The target is apolipoprotein D from Daphnia.

Target sequence: MSLNYSLRWVFLLVAVGLFRRTKSQIFTIGSCPNPSVVSDFEVDQYLGKWYYNRNYFSIFKTGLDCTTVEYTMNEDEITIKIEGFLINNKKKKTTFGKARVVTSGKLTVTFIPNALTQGAENYWILDTDYTSYAVVWNCFPHGVMYSSTAWILTRERNPSSATIDLALAAFEKNDIDQTKLKLVNQQDCE

Starting minibinder: QDDEILEKMIKQLFRAYKLHIKIMTAAVKSGMPKEELDILNEKMNGILKKMQRAIDEYEELNQ

Backbone model:
């Protein structure tokens, strides 16, 4: 067997790593879709810690391993703390934000500070059982185009396949492209 | 000004996003066929991915 097979294997491993680091928001021609959101959203049950399991590209979270988010209530506002480690050097990165409920299942989020943020972002909860998973989506219209992102949050760092199947069903129900989801590295996060 | 180069690269990426939208808007208004719109959009998305890669590589070298 030739050296070419070994080089191709190395290129595949590098491409996968670079792909996770370099994915960006993708613009789609058309208008934002209008997926169904969770009814009768219970903010108190949603608070606490979640692990990022899978996500679309996000410029704000690109290149992070072991990404977590914690939601806490401070009076009438939800405080957001996102933490992760930068790939390759394990340097911790922490981002803070605020969320407000607009209507049941639809929130807005503002992060502080971020040069790429254009103000408040939509935060639509498509489905959650509060105790194992949540499916979140947003969409930002740009005239004839839109950009969107989606992610799966889990209460456990390494959830069961049954939990992930429930989350993926929300994507299928709403015709949201699950092939854009990439697994977040949650290994060796200590 | 802890990292003016990184900040400039991020601002340039944001300007590229705006240009992408502007060009696609003009192409739609000019009546460009859907197949050509899709090809143009994919090429421009490719440019954005390359710019994001440059930012990621810069961060790795300067952390």
């Amino acid at each position: 067997m030739s050296l070419n097979y070994s080089l191709r294997w190395v290129f595949l491993l590098v491409a996968v790593g670079l792909f996770r680091r370099t994915k960006s928001q993708i613009f789609t021609i058309g208008s934002c879709p209008n997926p169904s959101v969770v009814s009768d959203f219970e903010v108190d049950q949603y608070l606490g810690k979640w692990y990022y399991n899978r996500n679309y590209f996000s410029i704000f979270k690109t290149g992070l391993d072991c990404t977590t988010v914690e939601y806490t209530m401070n009076e009438d506002e939800i405080t957001i703390k996102i933490e992760g480690f930068l790939i390759n050097n394990k340097k911790k990165k922490t981002t803070f934000g605020k969320a407000r409920v607009v209507t049941s299942g639809k929130l807005t989020v503002t992060f502080i500070p971020n040069a790429l943020t254009q103000g408040a972002e939509n935060y639509w909860i498509l489905d959650t059982d509060y105790t194992s998973y949540a499916v979140v989506w947003n969409c930002f219209p740009h005239g004839v185009m839109y950009s969107s992102t989606a992610w799966i949050l889990t209460r456990e760092r390494n959830p069961s396949s049954a939990t992930i199947d429930l989350a993926l069903a929300a994507f299928e129900k709403n015709d949201i492209d699950q092939t854009k989801l990439k697994l977040v590295n949650q290994q060796d996060c200590e | 000004q802890d990292d003016e180069i990184l900040e400039k690269m991020i601002k340039q990426l944001f300007r590229a996003y705006k240009l992408h939208i502007k060009i696609m808007t003009a192409a739609v208004k000019s009546g460009m066929p859907k197949e050509e719109l899709d090809i143009l959009n994919e090429k421009m998305n490719g440019i954005l991915k390359k710019m994001q890669r440059a930012i990621d590589e810069y961060e790795e070298l300067n952390q």

Every structure and binding change described here is a computed prediction rather than an experimental observation.

If the binder's p.Asn41Ile variant were made, would it lose grip on the target? Yes, its predicted grip loosens. Asn41, on the second helix, hydrogen-bonds to the backbone of target Phe27 and rests against target Ile29. Isoleucine cannot make that bond, a plausible reason for the loss, though the variant has no reliable placement to inspect. The starting design remains the incumbent, the best so far.

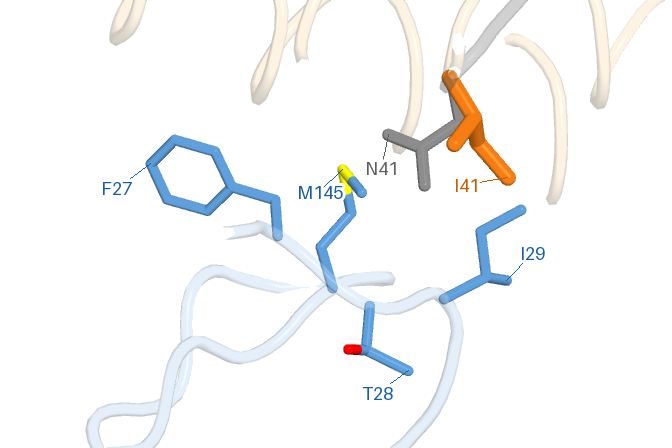
The p.Asn41Ile variant is laid onto the earlier pose near target Phe27 and Ile29, with the old side chain gray, the new one orange and target residues blue. In every panel, a dashed line is a polar contact in that particular model; a bond that most other predictions lack is treated as absent in the text.

What is the verdict on p.Met24Ile/p.Gln52Glu/p.Asp56Glu: tighter, looser or the same? Looser, by prediction. In the incumbent, Met24 lies against target Ile29 and Met145, Gln52 meets target Ile59, and Asp56 grazes target Thr62. The variant's position is uncertain, and this step cannot apportion blame among its mutations.

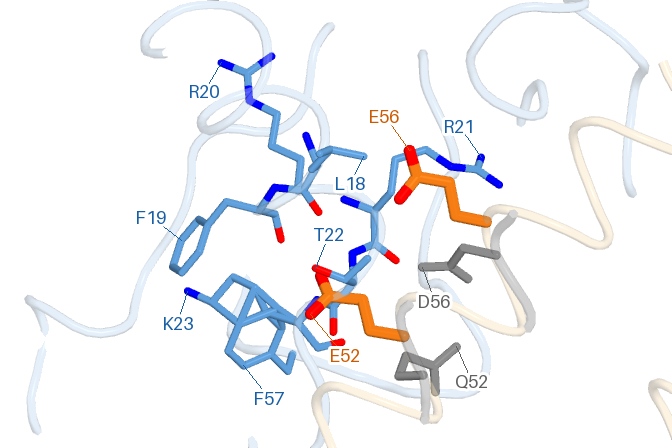
The p.Gln52Glu/p.Asp56Glu mutations are overlaid on the earlier pose, with target Arg21, Lys23 and Phe57 among the residues drawn.

Does p.Asp56Asn bind more tightly or more loosely than the incumbent? More loosely, the prediction says. The mutation removes a negative charge with little change in size. Binder Asp56 only brushes target Thr62, and the variant has no trustworthy pose, so the contacts leave the loss unexplained.

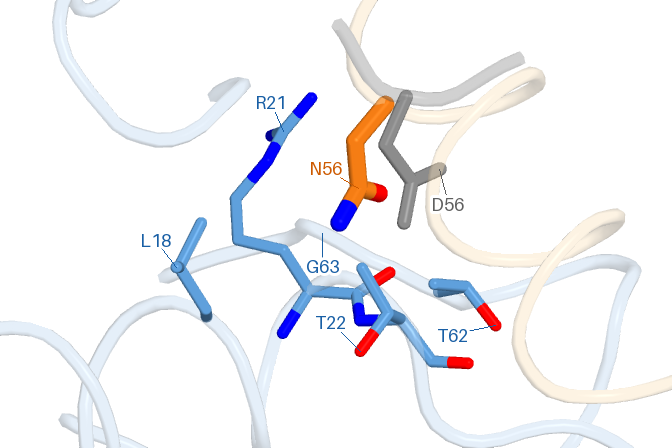
The p.Asp56Asn variant is laid onto the earlier pose near target Thr62 and Gly63.

Is p.Leu48Tyr a good idea or a bad one for binding? A bad one, as predicted binding drops. Leu48, on the binder's second helix, sits against the ring of target Phe27. No dependable pose emerges for tyrosine, whose bulk and polar hydroxyl may fit poorly in this greasy spot.

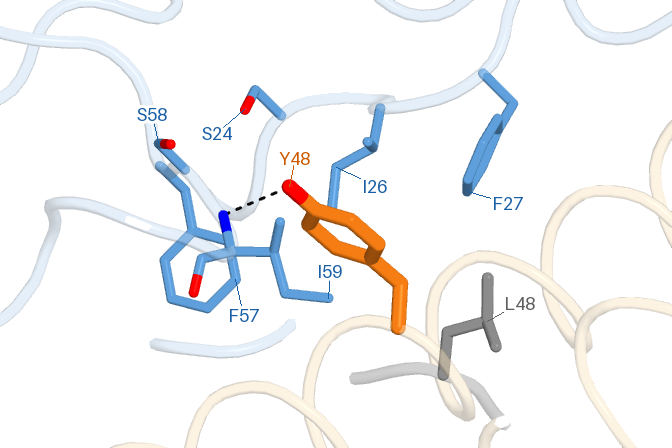
The p.Leu48Tyr mutation is shown with target Ile26, Phe27 and Phe57.

Where does p.Thr25Ile stand relative to the incumbent? Far behind in predicted binding. Thr25, on the binder's first helix, makes only glancing contact with target Val144. A more hydrophobic residue might seem suited to that neighbor, yet the variant cannot be placed with confidence. So light a contact does not account for so large a loss.

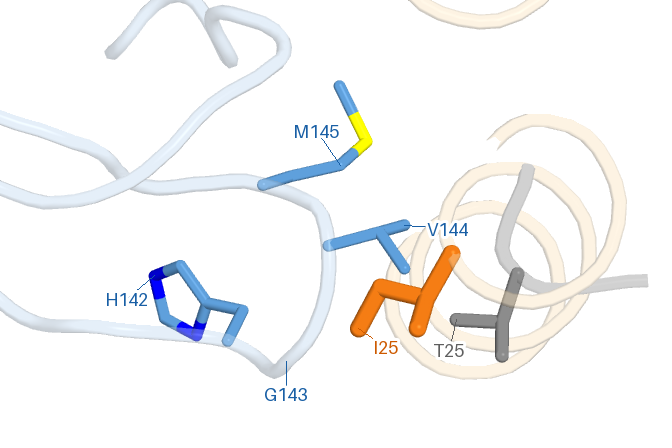
The p.Thr25Ile variant is overlaid on the earlier pose beside target His142, Val144 and Met145.

Would p.Asn45Gln cost the binder its grip? Yes, the modelled grip loosens greatly. Asn45, a helical turn beyond Asn41, touches target Ile26 and hydrogen-bonds to the backbone of target Phe27. Glutamine keeps the amide but carries it one carbon farther out. The variant's pose is unresolved, but the extra reach may spoil the bond's geometry.

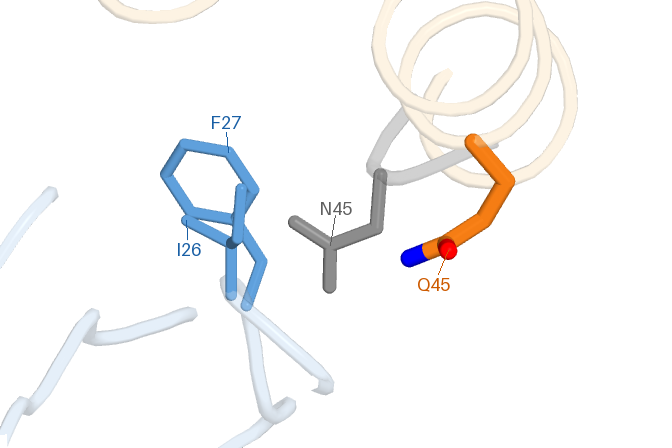
The p.Asn45Gln mutation is shown with target Ile26 and Phe27.

And the verdict on p.Asn45Val? Predicted binding is looser, again without a credible pose. Valine is compact but has no polar group to offer the backbone of target Phe27. Together, the two replacements suggest that binder position 45 needs both the amide and the short reach of asparagine.

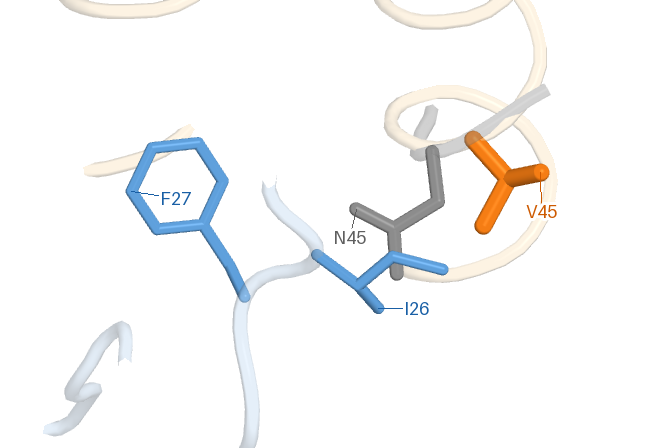
The p.Asn45Val variant is laid onto the earlier pose next to target Ile26 and Phe27.

Taken alone, does p.Met24Ile bind more tightly or more loosely? More loosely, according to the model, which finds no secure placement. The binder's flexible methionine reaches target Ile29 and Met145, and a shorter, branched isoleucine may be unable to do so. This mutation could explain the earlier triple variant's loss, although that does not clear its companions.

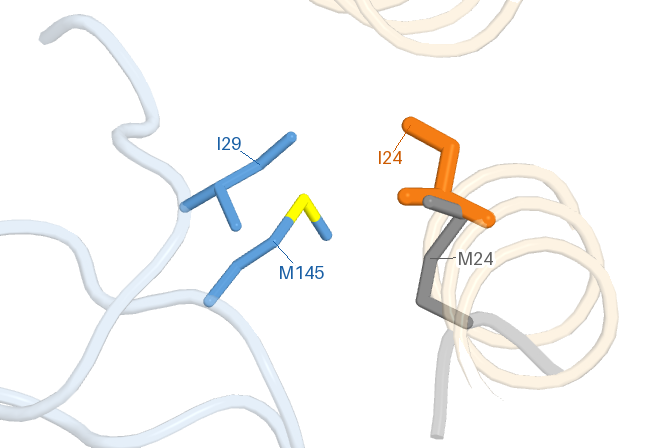
The p.Met24Ile mutation is shown with target Ile29 and Met145.

Is p.Asp38Glu a good idea for binding? A very good one, for predicted affinity rises sharply. Asp38, on the second helix, scarcely reaches target Ile29, whereas glutamate settles against it, presumably thanks to its extra methylene. The pose also shifts, bringing binder Leu13, Phe14 and Tyr17 onto target Phe60, so the gain may extend well beyond the mutated site. This variant becomes the incumbent.

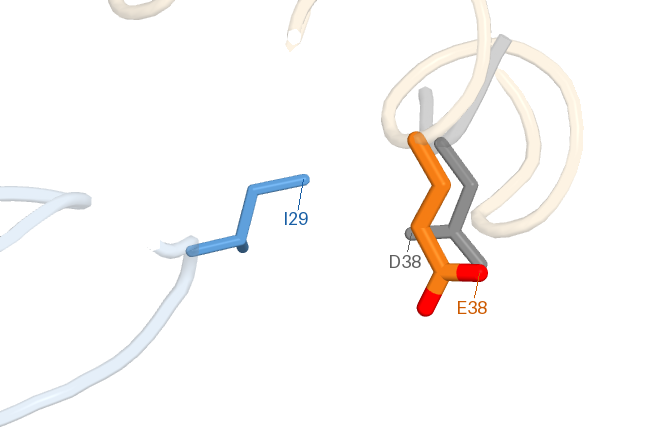
The p.Asp38Glu mutation is shown beside target Ile29.

Where does p.Glu60Tyr stand against this new incumbent? Behind it, by prediction. Near the end of the second helix, Glu60 nestles against target Leu86, Ile87 and Asn88 and hydrogen-bonds to the backbone from Ile87 to Asn89. Tyrosine keeps no lasting contact, probably because it cannot mimic a carboxylate accepting bonds from a loop. The pose moves, and binder Leu13 and Gln52 lose target Phe60, while binder Lys49 leaves target Phe57.

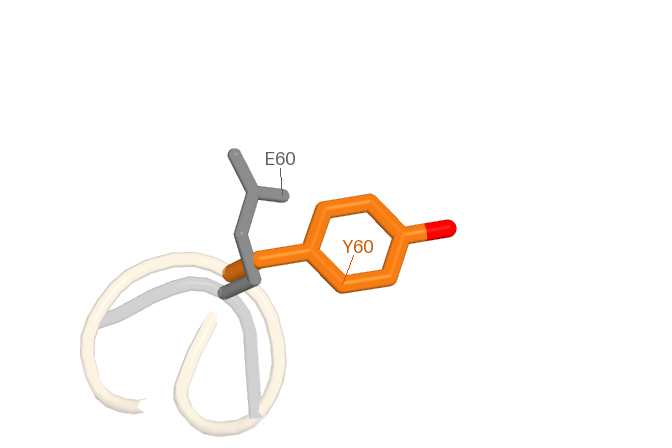
The p.Glu60Tyr mutation is shown with the old binder laid onto the new pose and no target residue close enough to draw.

Would the p.Leu48Arg variant lose its hold? Yes, its predicted hold weakens severely. Binder Leu48 now lies against both Ile26 and Phe27 of the target. The variant has no convincing pose, but burying a charge there would probably be costly. Since tyrosine also loses, the site seems to prefer a modest, wholly nonpolar side chain.

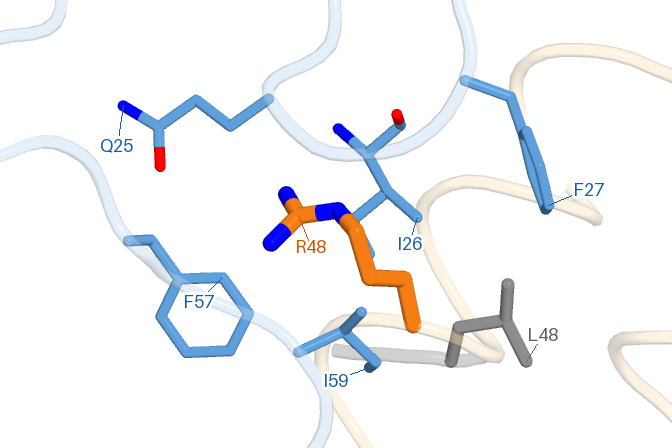
The p.Leu48Arg variant is overlaid on the earlier pose near target Ile26, Phe27 and Phe57.

Tighter, looser or the same for p.Phe14Leu? Tighter, by prediction. On the first helix, Phe14 contacts target Phe60 and Leu116, while the smaller leucine meets target Ile59 in a shifted pose. Binder Leu13 trades target Ile59 and Phe60 for Phe57, and binder Tyr17 also leaves Phe60. On the second helix, Glu42 gains a salt bridge to target Lys23 and Asn45 reaches target Gln25. Shedding the ring may let both helices seat better. The mutation joins p.Asp38Glu in the incumbent.

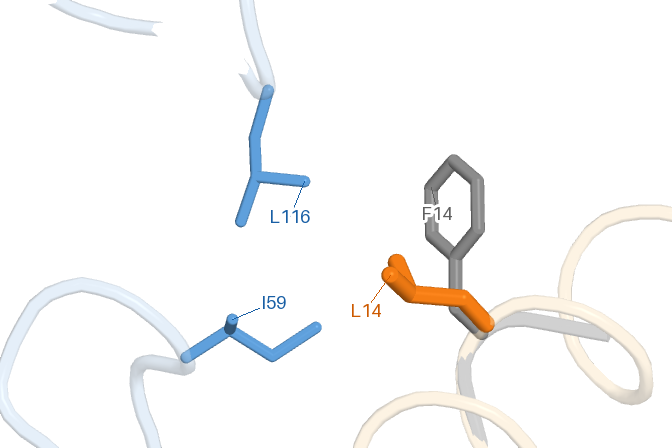
The p.Phe14Leu mutation is shown with target Ile59 and Leu116, the old binder laid onto the new pose.

Does p.Lys49His bind more tightly or more loosely? Neither, as it is expected to bind about as well. Binder Lys49 hydrogen-bonds to the backbone of target Ser24 and touches target Ile26. Histidine preserves this and adds further bonding and packing with Ser24. Binder Gln63 gains target Ile87, but binder His20 loses target Met145, so the changes may cancel. The incumbent stays.

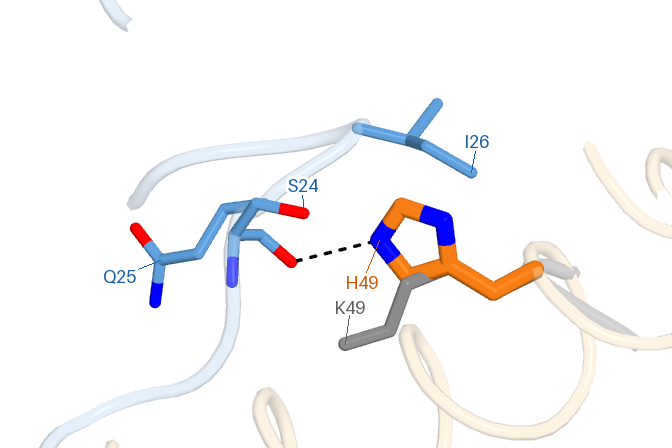
The p.Lys49His mutation is shown with target Ser24, Gln25 and Ile26.

Good idea or bad: p.Ile5Thr/p.Lys34Arg/p.Lys49His? Neither, really, since predicted binding holds steady. Binder position 5 has no stable target contact before or after. Arg34 reaches target Ile29, which Lys34 does not, and His49 again engages target Ser24 and Ile26. Meanwhile, binder His20 loses target Met145 and binder Glu42 loses its salt bridge to target Lys23. New contacts need not mean a net gain, and these mutations are left behind.

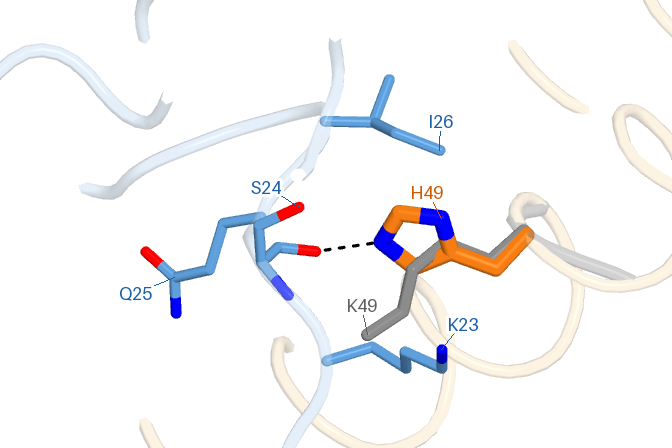
The p.Lys49His mutation is shown along target Lys23 to Ile26, the old binder laid onto the new pose.

Where does p.Glu42Val/p.Glu59Val/p.Asn62Phe stand? Ahead of the incumbent in predicted binding. All three lie on the second helix. Val42 gives up the salt bridge to target Lys23 and leans on target Arg21. Val59 keeps contact with target Ile87 but forfeits packing on Thr62, a backbone bond to Gly63 and a salt bridge to Lys182. Phe62 lies against target Ile87 and Asn88, where asparagine merely grazes Ile87.

Elsewhere, binder Asn41 gains a hydrogen bond to target Gln25, and binder Ile55 and Asp56 reach target Thr62 and Phe57, respectively. Better nonpolar packing may outweigh the lost salt bridges, but no single mutation can be credited. All three carry forward.

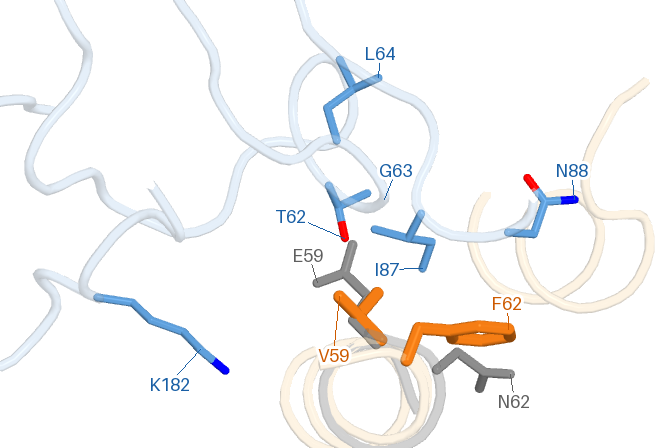
The p.Glu59Val/p.Asn62Phe mutations are shown with target Thr62, Ile87, Asn88 and Lys182.

Would p.Leu14Met loosen the grip? No, the predicted grip stays about the same. Methionine rests on target Ile59 just as leucine does, suggesting that either nonaromatic, hydrophobic side chain serves. Binder Asn41 loses its bond to target Gln25 at no evident cost, and the incumbent keeps leucine.

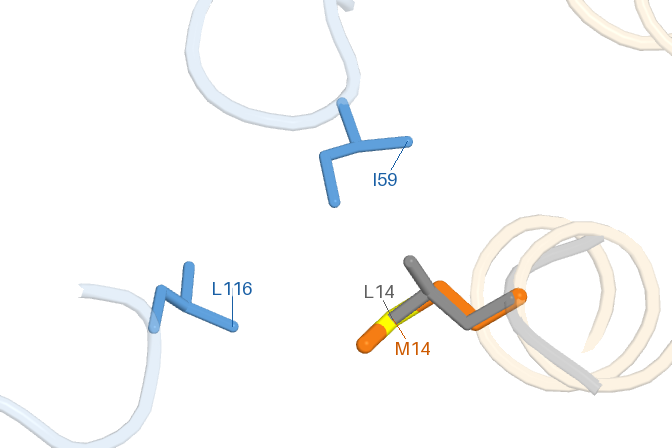
The p.Leu14Met mutation is shown with target Ile59 and Leu116.

The best design overall therefore carries p.Phe14Leu/p.Asp38Glu/p.Glu42Val/p.Glu59Val/p.Asn62Phe. It is predicted to bind far better than the start, with a confidently modelled interface.

Final sequence: QDDEILEKMIKQLLRAYKLHIKIMTAAVKSGMPKEELEILNVKMNGILKKMQRAIDEYVELFQ

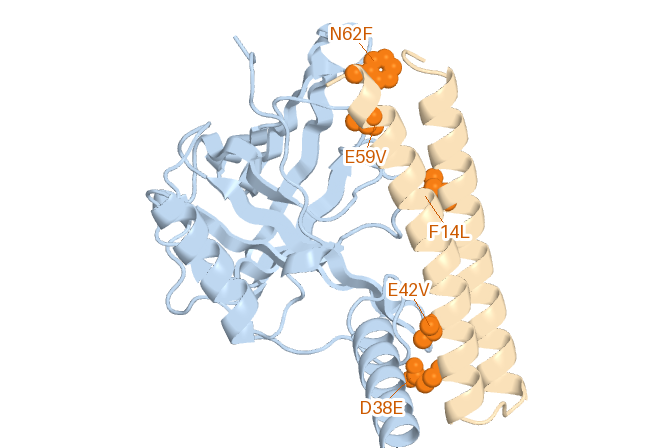
The whole final complex shows the target in pale blue and the binder in pale orange, with side chains that differ from the start as orange spheres.

What, then, does this target want from a binder? The predictions favor a close fit to the target loop from Gln25 to Ile29. Binder Asn41 and Asn45 supply short amides for its backbone, while Tyr17, His20, Ile21 and Leu48 surround target Phe27. Target Ile29 is best met by flexible methionine at binder position 24 and glutamate at 38. Leucine or methionine at 14 suits target Ile59.

Farther along, the predictions favor binder Val59 and Phe62 against target Ile87, tested only as a set with Val42. They also favor keeping binder Asp56 and Glu60, which form salt bridges to target Lys182 in the final model. Position 49 accepts lysine or histidine. What they disfavor is replacing the asparagines at 41 and 45, putting tyrosine or arginine at 48, placing isoleucine at 24 or 25, or trading the acids at 56 and 60 for neutral side chains.